Side-chain substitutions in a minibinder against a Tox-REase-5 domain-containing protein

The target was the Tox-REase-5 domain-containing protein from Mycobacterium paragordonae.

Target sequence: MPYQGQISGMERPPSGYLPEYVEINPQTGLPVDYDGHVLRGPREVFLEAKDGFRGLAFAPDNSYWLSRAEGAVGQATRQLDALPEGAVLEWHVSDPYGAAALRELFDSNGLYDVTVIYTPKL

Starting minibinder sequence: GEIDLEEDPRVRAMRKISRILNREAKSGSFTGTGDNPVNAFFEYLFPIFADPDVNPEEKIEGILKFKEEFKEEGKLDKVEDALDELLEEVRKQQ

Computed backbone of the complex, before any changes:
């Protein structure tokens, strides 16, 4: 949760859970969550925060990391499908090896429109 | 700079070790009494490489301990070359 707040820019409420931004996939009608949403000039930027993922780089065929990879691909796919036209999707990853591994994973699954950024923890 | 996983020889070596050990475990090579090298790899070696604050000397010590612990009965025969590659690459970082 702390890294998610760093990326989204939101303060942690008394409940301990950060609010999420929801868009509706216009083709399916299903909601899709993002960790944050900001404007950079006229551009909408939707933000996802991932703490870690280093193990995906070093042990991608471990059952835990295979499951995490499948989940990440599914999440990013749904996020891209619901993304408003002209907006960008950024995945901020706290580990540089984790960021590289997610980039590799998304490329191998055709998810070229996800921008993966290494963003160190404060 | 960005990390290129395909060009990082430590990543290549760790991936090779992981792949071979998982394959051997699925084939039943580690059944029976005694320690399981797959569990030890993910419980001991992987955390050392997952932690960016672990220095090269500690990584070297971890690799050598892992090799010695499973040397008997040939449990690491199929990953010995990859373990030596990993060790060599970590030693270059000193």
């Amino acid at each position: 949760m702390p890294y998610q707040g760093q990326i989204s820019g939101m303060e942690r409420p008394p409940s301990g859970y950060l609010p999420e931004y929801v868009e509706i996939n216009p083709q399916t009608g299903l909601p899709v969550d993002y960790d944050g949403h900001v404007l950079r000039g006229p551009r909408e930027v939707f933000l996802e925060a991932k703490d870690g993922f280093r193990g995906l780089a070093f042990a991608p065929d471990n059952s835990y990391w295979l499951s995490r990879a499948e989940g990440a691909v599914g999440q990013a796919t749904r996020q891209l499908d619901a993304l408003p036209e002209g907006a960008v999707l950024e995945w901020h990853v706290s580990d540089p090896y984790g960021a590289a591994a997610l980039r590799e994973l998304f490329d191998s699954n055709g998810l070229y429109d996800v921008t993966v950024i290494y963003t160190p923890k404060l | 700079g960005e990390i290129d996983l395909e060009e990082d020889p430590r990543v290549r070596a760790m991936r090779k070790i992981s792949r071979i050990l998982n394959r051997e475990a699925k084939s039943g090579s580690f059944t029976g009494t005694g320690d399981n090298p797959v569990n030890a790899f993910f419980e001991y070696l992987f955390p050392i490489f997952a932690d960016p604050d672990v220095n090269p000397e500690e990584k070297i010590e971890g690799i050598l301990k892992f090799k010695e612990e499973f040397k008997e009965e040939g449990k690491l025969d199929k990953v010995e070359d990859a373990l030596d590659e990993l060790l060599e690459e970590v030693r270059k970082q000193q």

All structures and binding outcomes described here came from computation, and none was measured.

1. The substitution L5M was predicted to impair binding severely relative to the starting design, the first baseline. L5, in a binder loop, had rested against the target's helical residues A57, A100 and A101. With methionine there, the binder could not be placed reliably on the target. Compact, branched leucine probably suited this patch of small methyl groups better than a longer, more flexible chain.

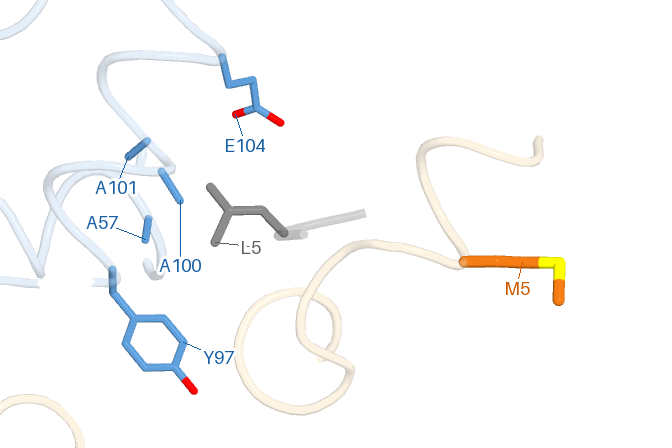
L5M overlaid on the baseline pose, with the old side chain in gray, the new one in orange and target residues A57, Y97, A100, A101 and E104 in blue. These views use one predicted model apiece and draw its polar contacts as dashes; the discussion ignores those that don't recur across predictions.

2. A variant combining M14Q and D51V came out far behind in the prediction. M14, on the binder's first helix, had lain against target F58, while the binder's loop residue D51 only grazed target R54. No dependable binding arrangement emerged for the variant. A polar amide may have been a poor partner for the phenyl ring, although the effects of the two substitutions could not be separated.

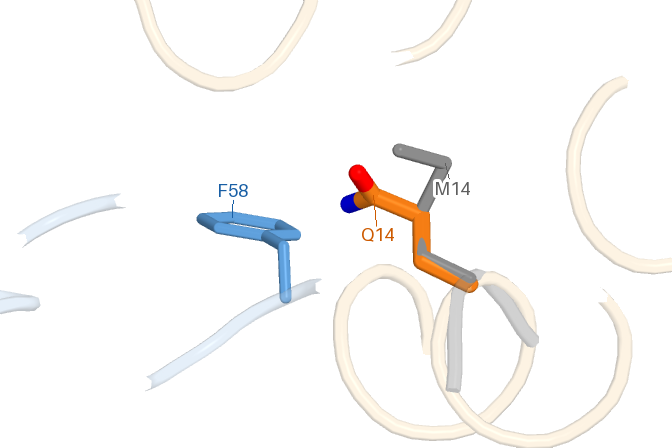
M14Q overlaid on the baseline pose beside target F58.

3. With R15M and N22D, both in the binder's first helix, predicted affinity decreased sharply. R15 had donated a hydrogen bond to the backbone of target A57, leaned on target P60 and formed a salt bridge with target E104. N22 had merely brushed target D61 and N62. The variant's position on the target was uncertain. Methionine could supply neither of arginine's polar interactions, and the new aspartate might have been repelled by D61, so either substitution could have contributed.

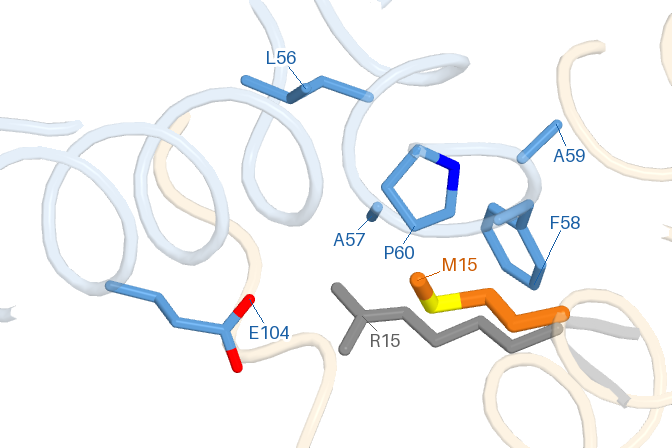
R15M overlaid on the baseline pose, with target residues L56 through P60 and E104.

4. Together, E6M and I20T were predicted to improve binding, and the variant became the baseline. The binder's loop residue E6 had held a negative charge close to that of target E104, whereas the neutral M6 made only marginal contact with it. Position 20, in the binder's first helix, had no consistent target contact before or after. Relief of charge repulsion was the likelier explanation, but neither substitution was tested alone.

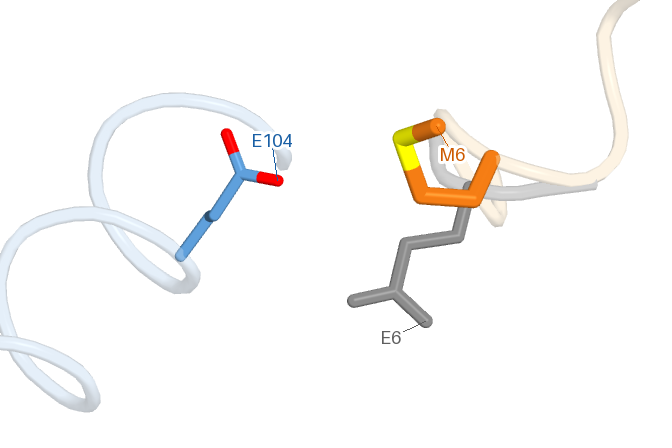
E6M beside target E104.

5. F46L, in the binder's second helix, came out far ahead in the prediction and was carried forward. The phenylalanine had spread across target G55, F58, A59 and W65, while leucine kept only the contact with A59. The contacts alone therefore did not explain the gain. One possibility was that the rigid ring crowded this surface, and that a smaller aliphatic group let the helix settle more comfortably.

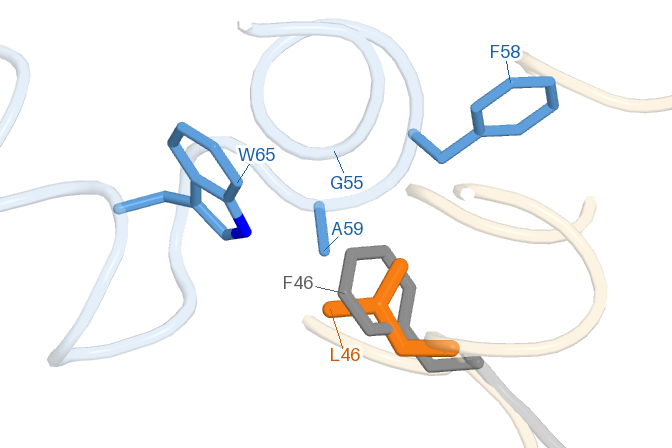
F46L with target G55, F58, A59 and W65.

6. P47D proved greatly inferior by the score. Neither residue at this position in the binder's second helix made lasting contact with the target, yet the interface shifted. Binder L46 and A50 gained packing against target G55 and R54, respectively, and binder R10 moved away from the like charge of R54. Meanwhile, binder L5 lost target Y97 and binder F42 lost target N62. The proline may have acted indirectly, maintaining a local backbone shape that positioned other side chains.

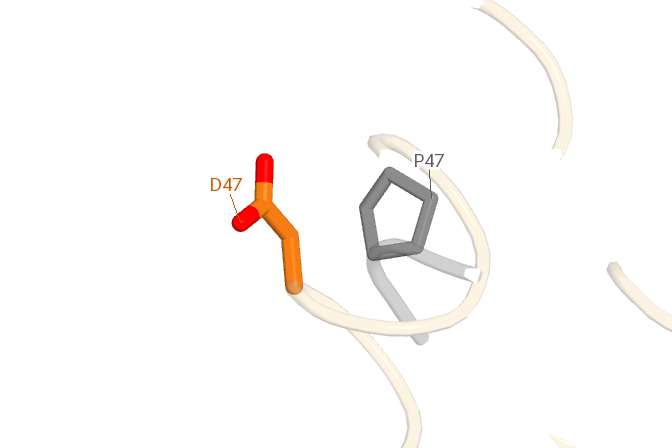
P47D, with no target residue near enough to be drawn.

7. When L46Y and A50G were introduced into the binder's second helix, predicted affinity decreased steeply. Tyrosine exchanged leucine's contact with target A59 for packing against target G55 and W65, plus a hydrogen bond to W65. Binder A50 had lightly touched target R54 and G55, and glycine retained only the slight contact with R54. The new hydrogen bond evidently did not offset the cost, which might have come from restored aromatic bulk, a more flexible helix or both.

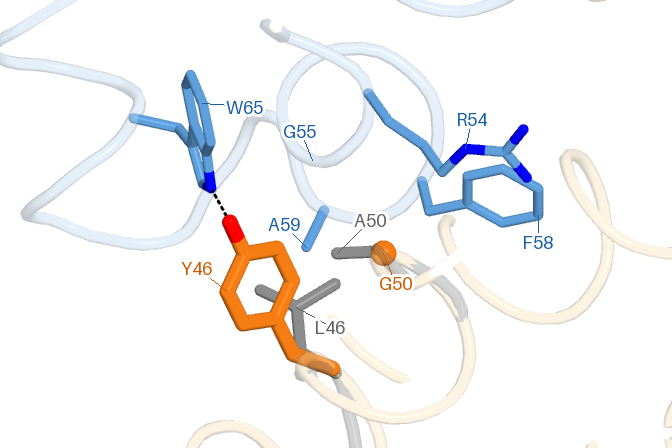
L46Y and A50G with target R54, G55, F58, A59 and W65.

8. A50G on its own also came out far behind in the prediction. Alanine's faint contacts with target R54 and G55 gave way to similarly faint ones with target R54, F58 and Y97. Elsewhere, binder R15 and R19 gained packing against target F58 and D61, respectively, and binder R10 drew away from R54, but binder L5 lost Y97 and binder L46 lost target A59. Since alanine stabilizes helices much better than glycine, a loosened second helix was a plausible cause. This substitution sufficed for a large loss, so the preceding result could not be assigned to tyrosine.

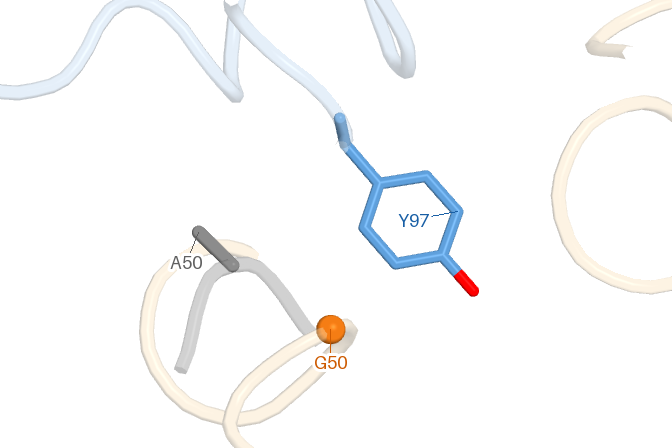
A50G and target Y97, with the baseline binder overlaid on the variant's pose.

9. M14I was predicted to impair binding substantially. Both side chains at this position in the binder's first helix lay against target F58, so the contacts offered no clear explanation. Isoleucine branches next to the backbone and may have fitted the helix or the ring less well. Taken with the earlier variant containing M14Q, the result suggested a need for a side chain that was both nonpolar and flexible.

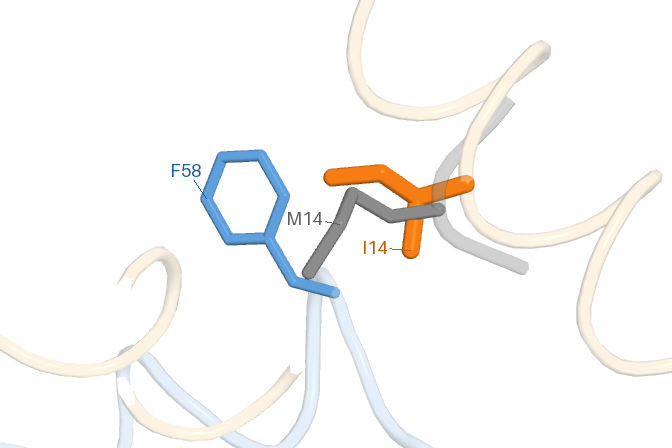
M14I beside target F58.

10. The variant carrying N22V and P52E was inferior by the score. N22, in the binder's first helix, had by now formed a hydrogen bond to the backbone of target D61, which valine scarcely reached. At binder loop position 52, glutamate preserved proline's packing against target R54 and added a salt bridge to it. The lost hydrogen bond, or the loss of proline's rigidity, may have outweighed the new charge pair.

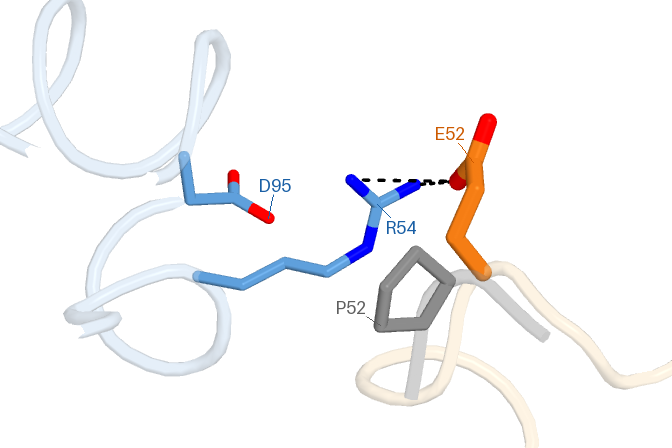
P52E with target R54 and D95.

11. With D8Q and V11A, predicted affinity decreased markedly. The binder's loop residue D8 had been hydrogen-bonded to target Y97, and V11, in its first helix, had nestled against target F58 and Y97. The variant adopted a different pose, with binder Q8 against target Q27 and binder A11 against target P26. Altering a polar and a nonpolar contact together probably weakened the hold on the aromatic patch, though the share of each remained unknown.

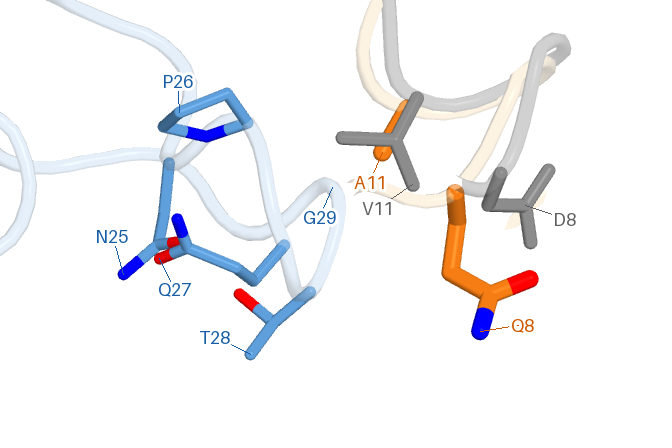
V11A and D8Q with target residues N25 through G29, the baseline binder being overlaid on the variant's pose.

12. The combination of R19K and F42R was superior by the score and became the baseline. In the binder's first helix, R19 had only skimmed target D61, whereas K19 formed a backbone hydrogen bond to it. That bond did not require lysine, since R19 had made it in the starting design. In the second helix, F42 had contacted target N62 and Y64, and arginine kept only N62. A long polar side chain may have suited the target's polar D61–N62 loop better than a phenyl ring, but neither substitution could be credited separately.

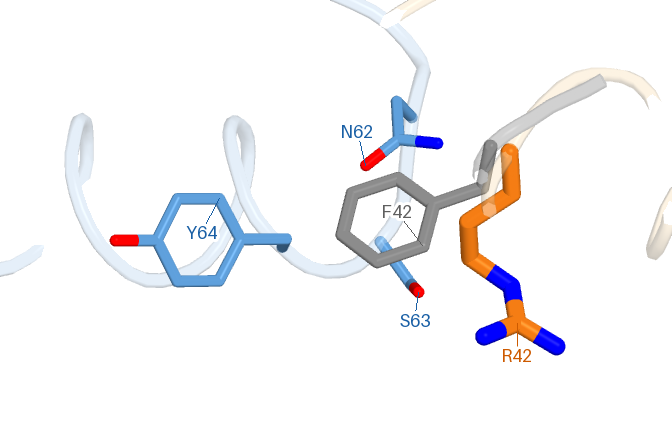
F42R with target N62, S63 and Y64.

13. L46Y and A50G, applied to the new baseline, were again predicted to impair binding severely. Binder L46 had contacted target A59 and N62, while tyrosine lay against target G55, A59 and W65 and formed a hydrogen bond with W65. Binder position 50 stayed in slight contact with target R54 and G55, but binder F41 lost its packing against A59. As before, bulk at position 46 or flexibility at position 50 may have disturbed the seating of the second helix.

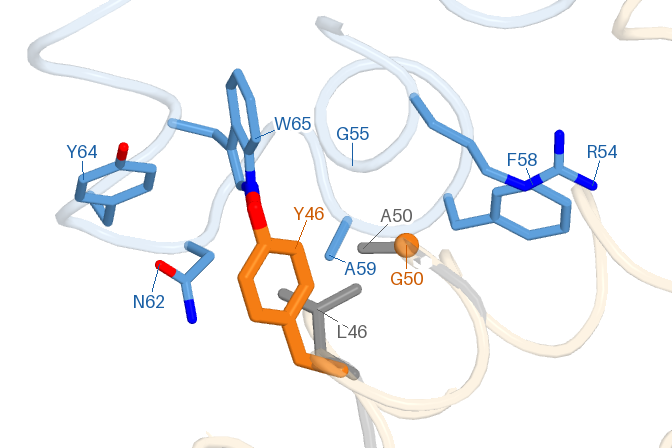
L46Y and A50G with target R54, G55, F58, A59, N62, Y64 and W65.

14. R10K, in the binder's first helix, came out far behind in the prediction. Arginine had formed a hydrogen bond with target Y97 while lying near the positive charge of target R54. The lysine variant yielded no trustworthy pose. Lysine may have kept the unfavorable charge without reproducing the compensating hydrogen bond, although there was no reliable structure to confirm this.

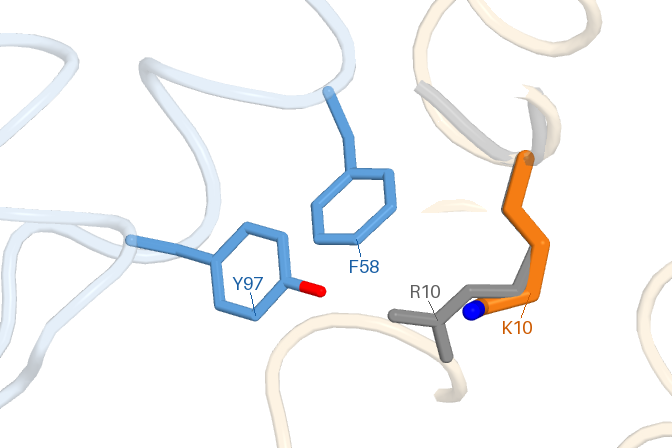
R10K overlaid on the baseline pose, with target F58 and Y97.

15. R10Q left predicted affinity essentially unchanged, and the baseline was retained. Glutamine gave up the hydrogen bond to target Y97 and made only glancing contact with target F58, but it also removed the like charge near target R54. These effects may have roughly cancelled. That reading also fitted lysine, which could have paid the electrostatic cost without arginine's benefit.

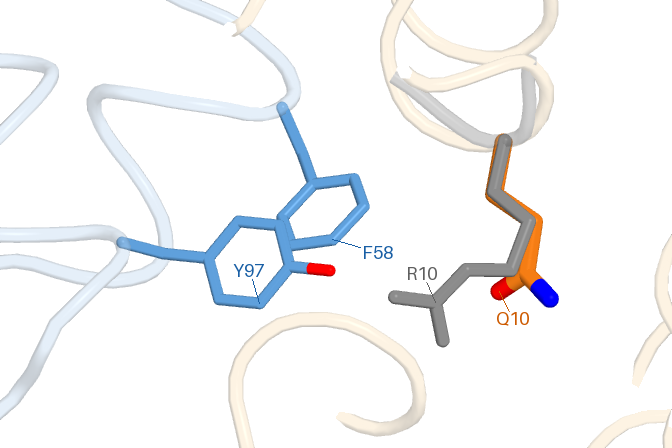
R10Q with target F58 and Y97.

16. A variant with R10L and N22L came out about level in the prediction and was not adopted. Like glutamine, binder L10 shed both the bond to target Y97 and the repulsion from target R54, and just brushed target F58. Binder L22 replaced asparagine's hydrogen bond to target D61 with packing against the same residue. Binder L5 traded target Y97 for target E104, and binder F49 lost its contact with F58. Both positions appeared to tolerate leucine, although opposing effects could not be excluded.

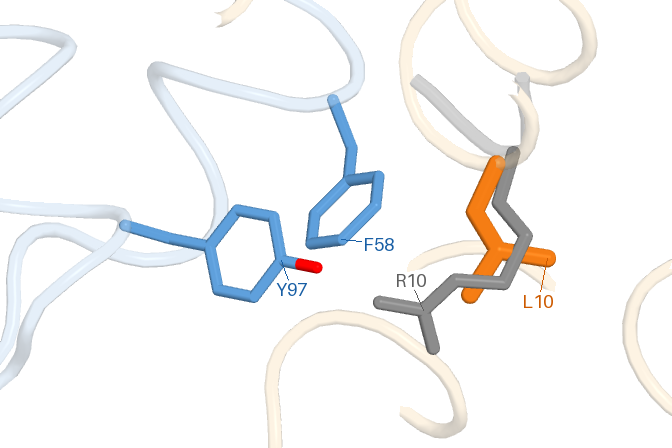
R10L with target F58 and Y97.

The best design was variant 12, which carried E6M, I20T, R19K, F42R and F46L. It came out far ahead of the starting design in the prediction, and its interface was modelled with confidence.

Final sequence: GEIDLMEDPRVRAMRKISKTLNREAKSGSFTGTGDNPVNAFREYLLPIFADPDVNPEEKIEGILKFKEEFKEEGKLDKVEDALDELLEEVRKQQ

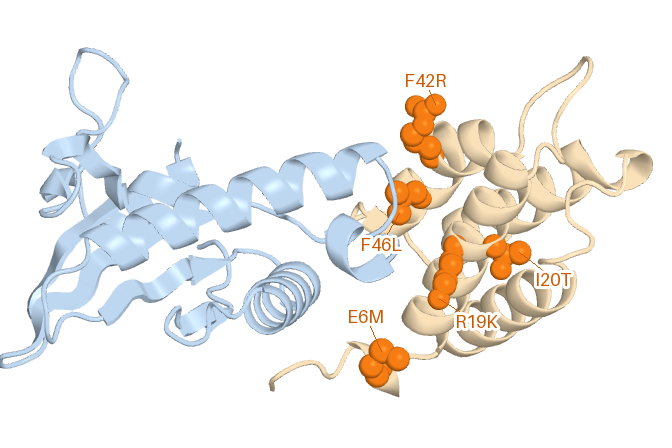
The whole final complex, with the target in pale blue, the binder in pale orange and the side chains that differ from the start as orange spheres.

Overall, the predictions favored a binder that covered the target's nonpolar surface at A57, F58, P96, Y97, A100 and A101 with well-matched hydrophobic side chains. Binder I3, L5, V11 and M14 filled this role, and even conservative replacements of leucine at 5 or methionine at 14 were costly. Polar contacts bordered this patch: binder D8 bonded to target Y97, binder R15 to target A57 and E104, and binder S18, K19 and N22 to target D61. The support for keeping D8, V11 and R15 came from paired substitutions, and I3 and S18 were never varied.

Along the binder's second helix, the predictions favored leucine over phenylalanine at 46, facing target A59, and the retention of P47 and A50 despite their minimal contact. Paired substitutions also pointed to a neutral residue at binder position 6, near target E104, and to arginine at 42 together with lysine at 19. Binder position 10 accepted arginine, glutamine or, alongside N22L, leucine. The features the predictions most clearly disfavored in the binder were methionine at 5, lysine at 10, isoleucine at 14, a phenyl ring at 46, aspartate at 47 and glycine at 50.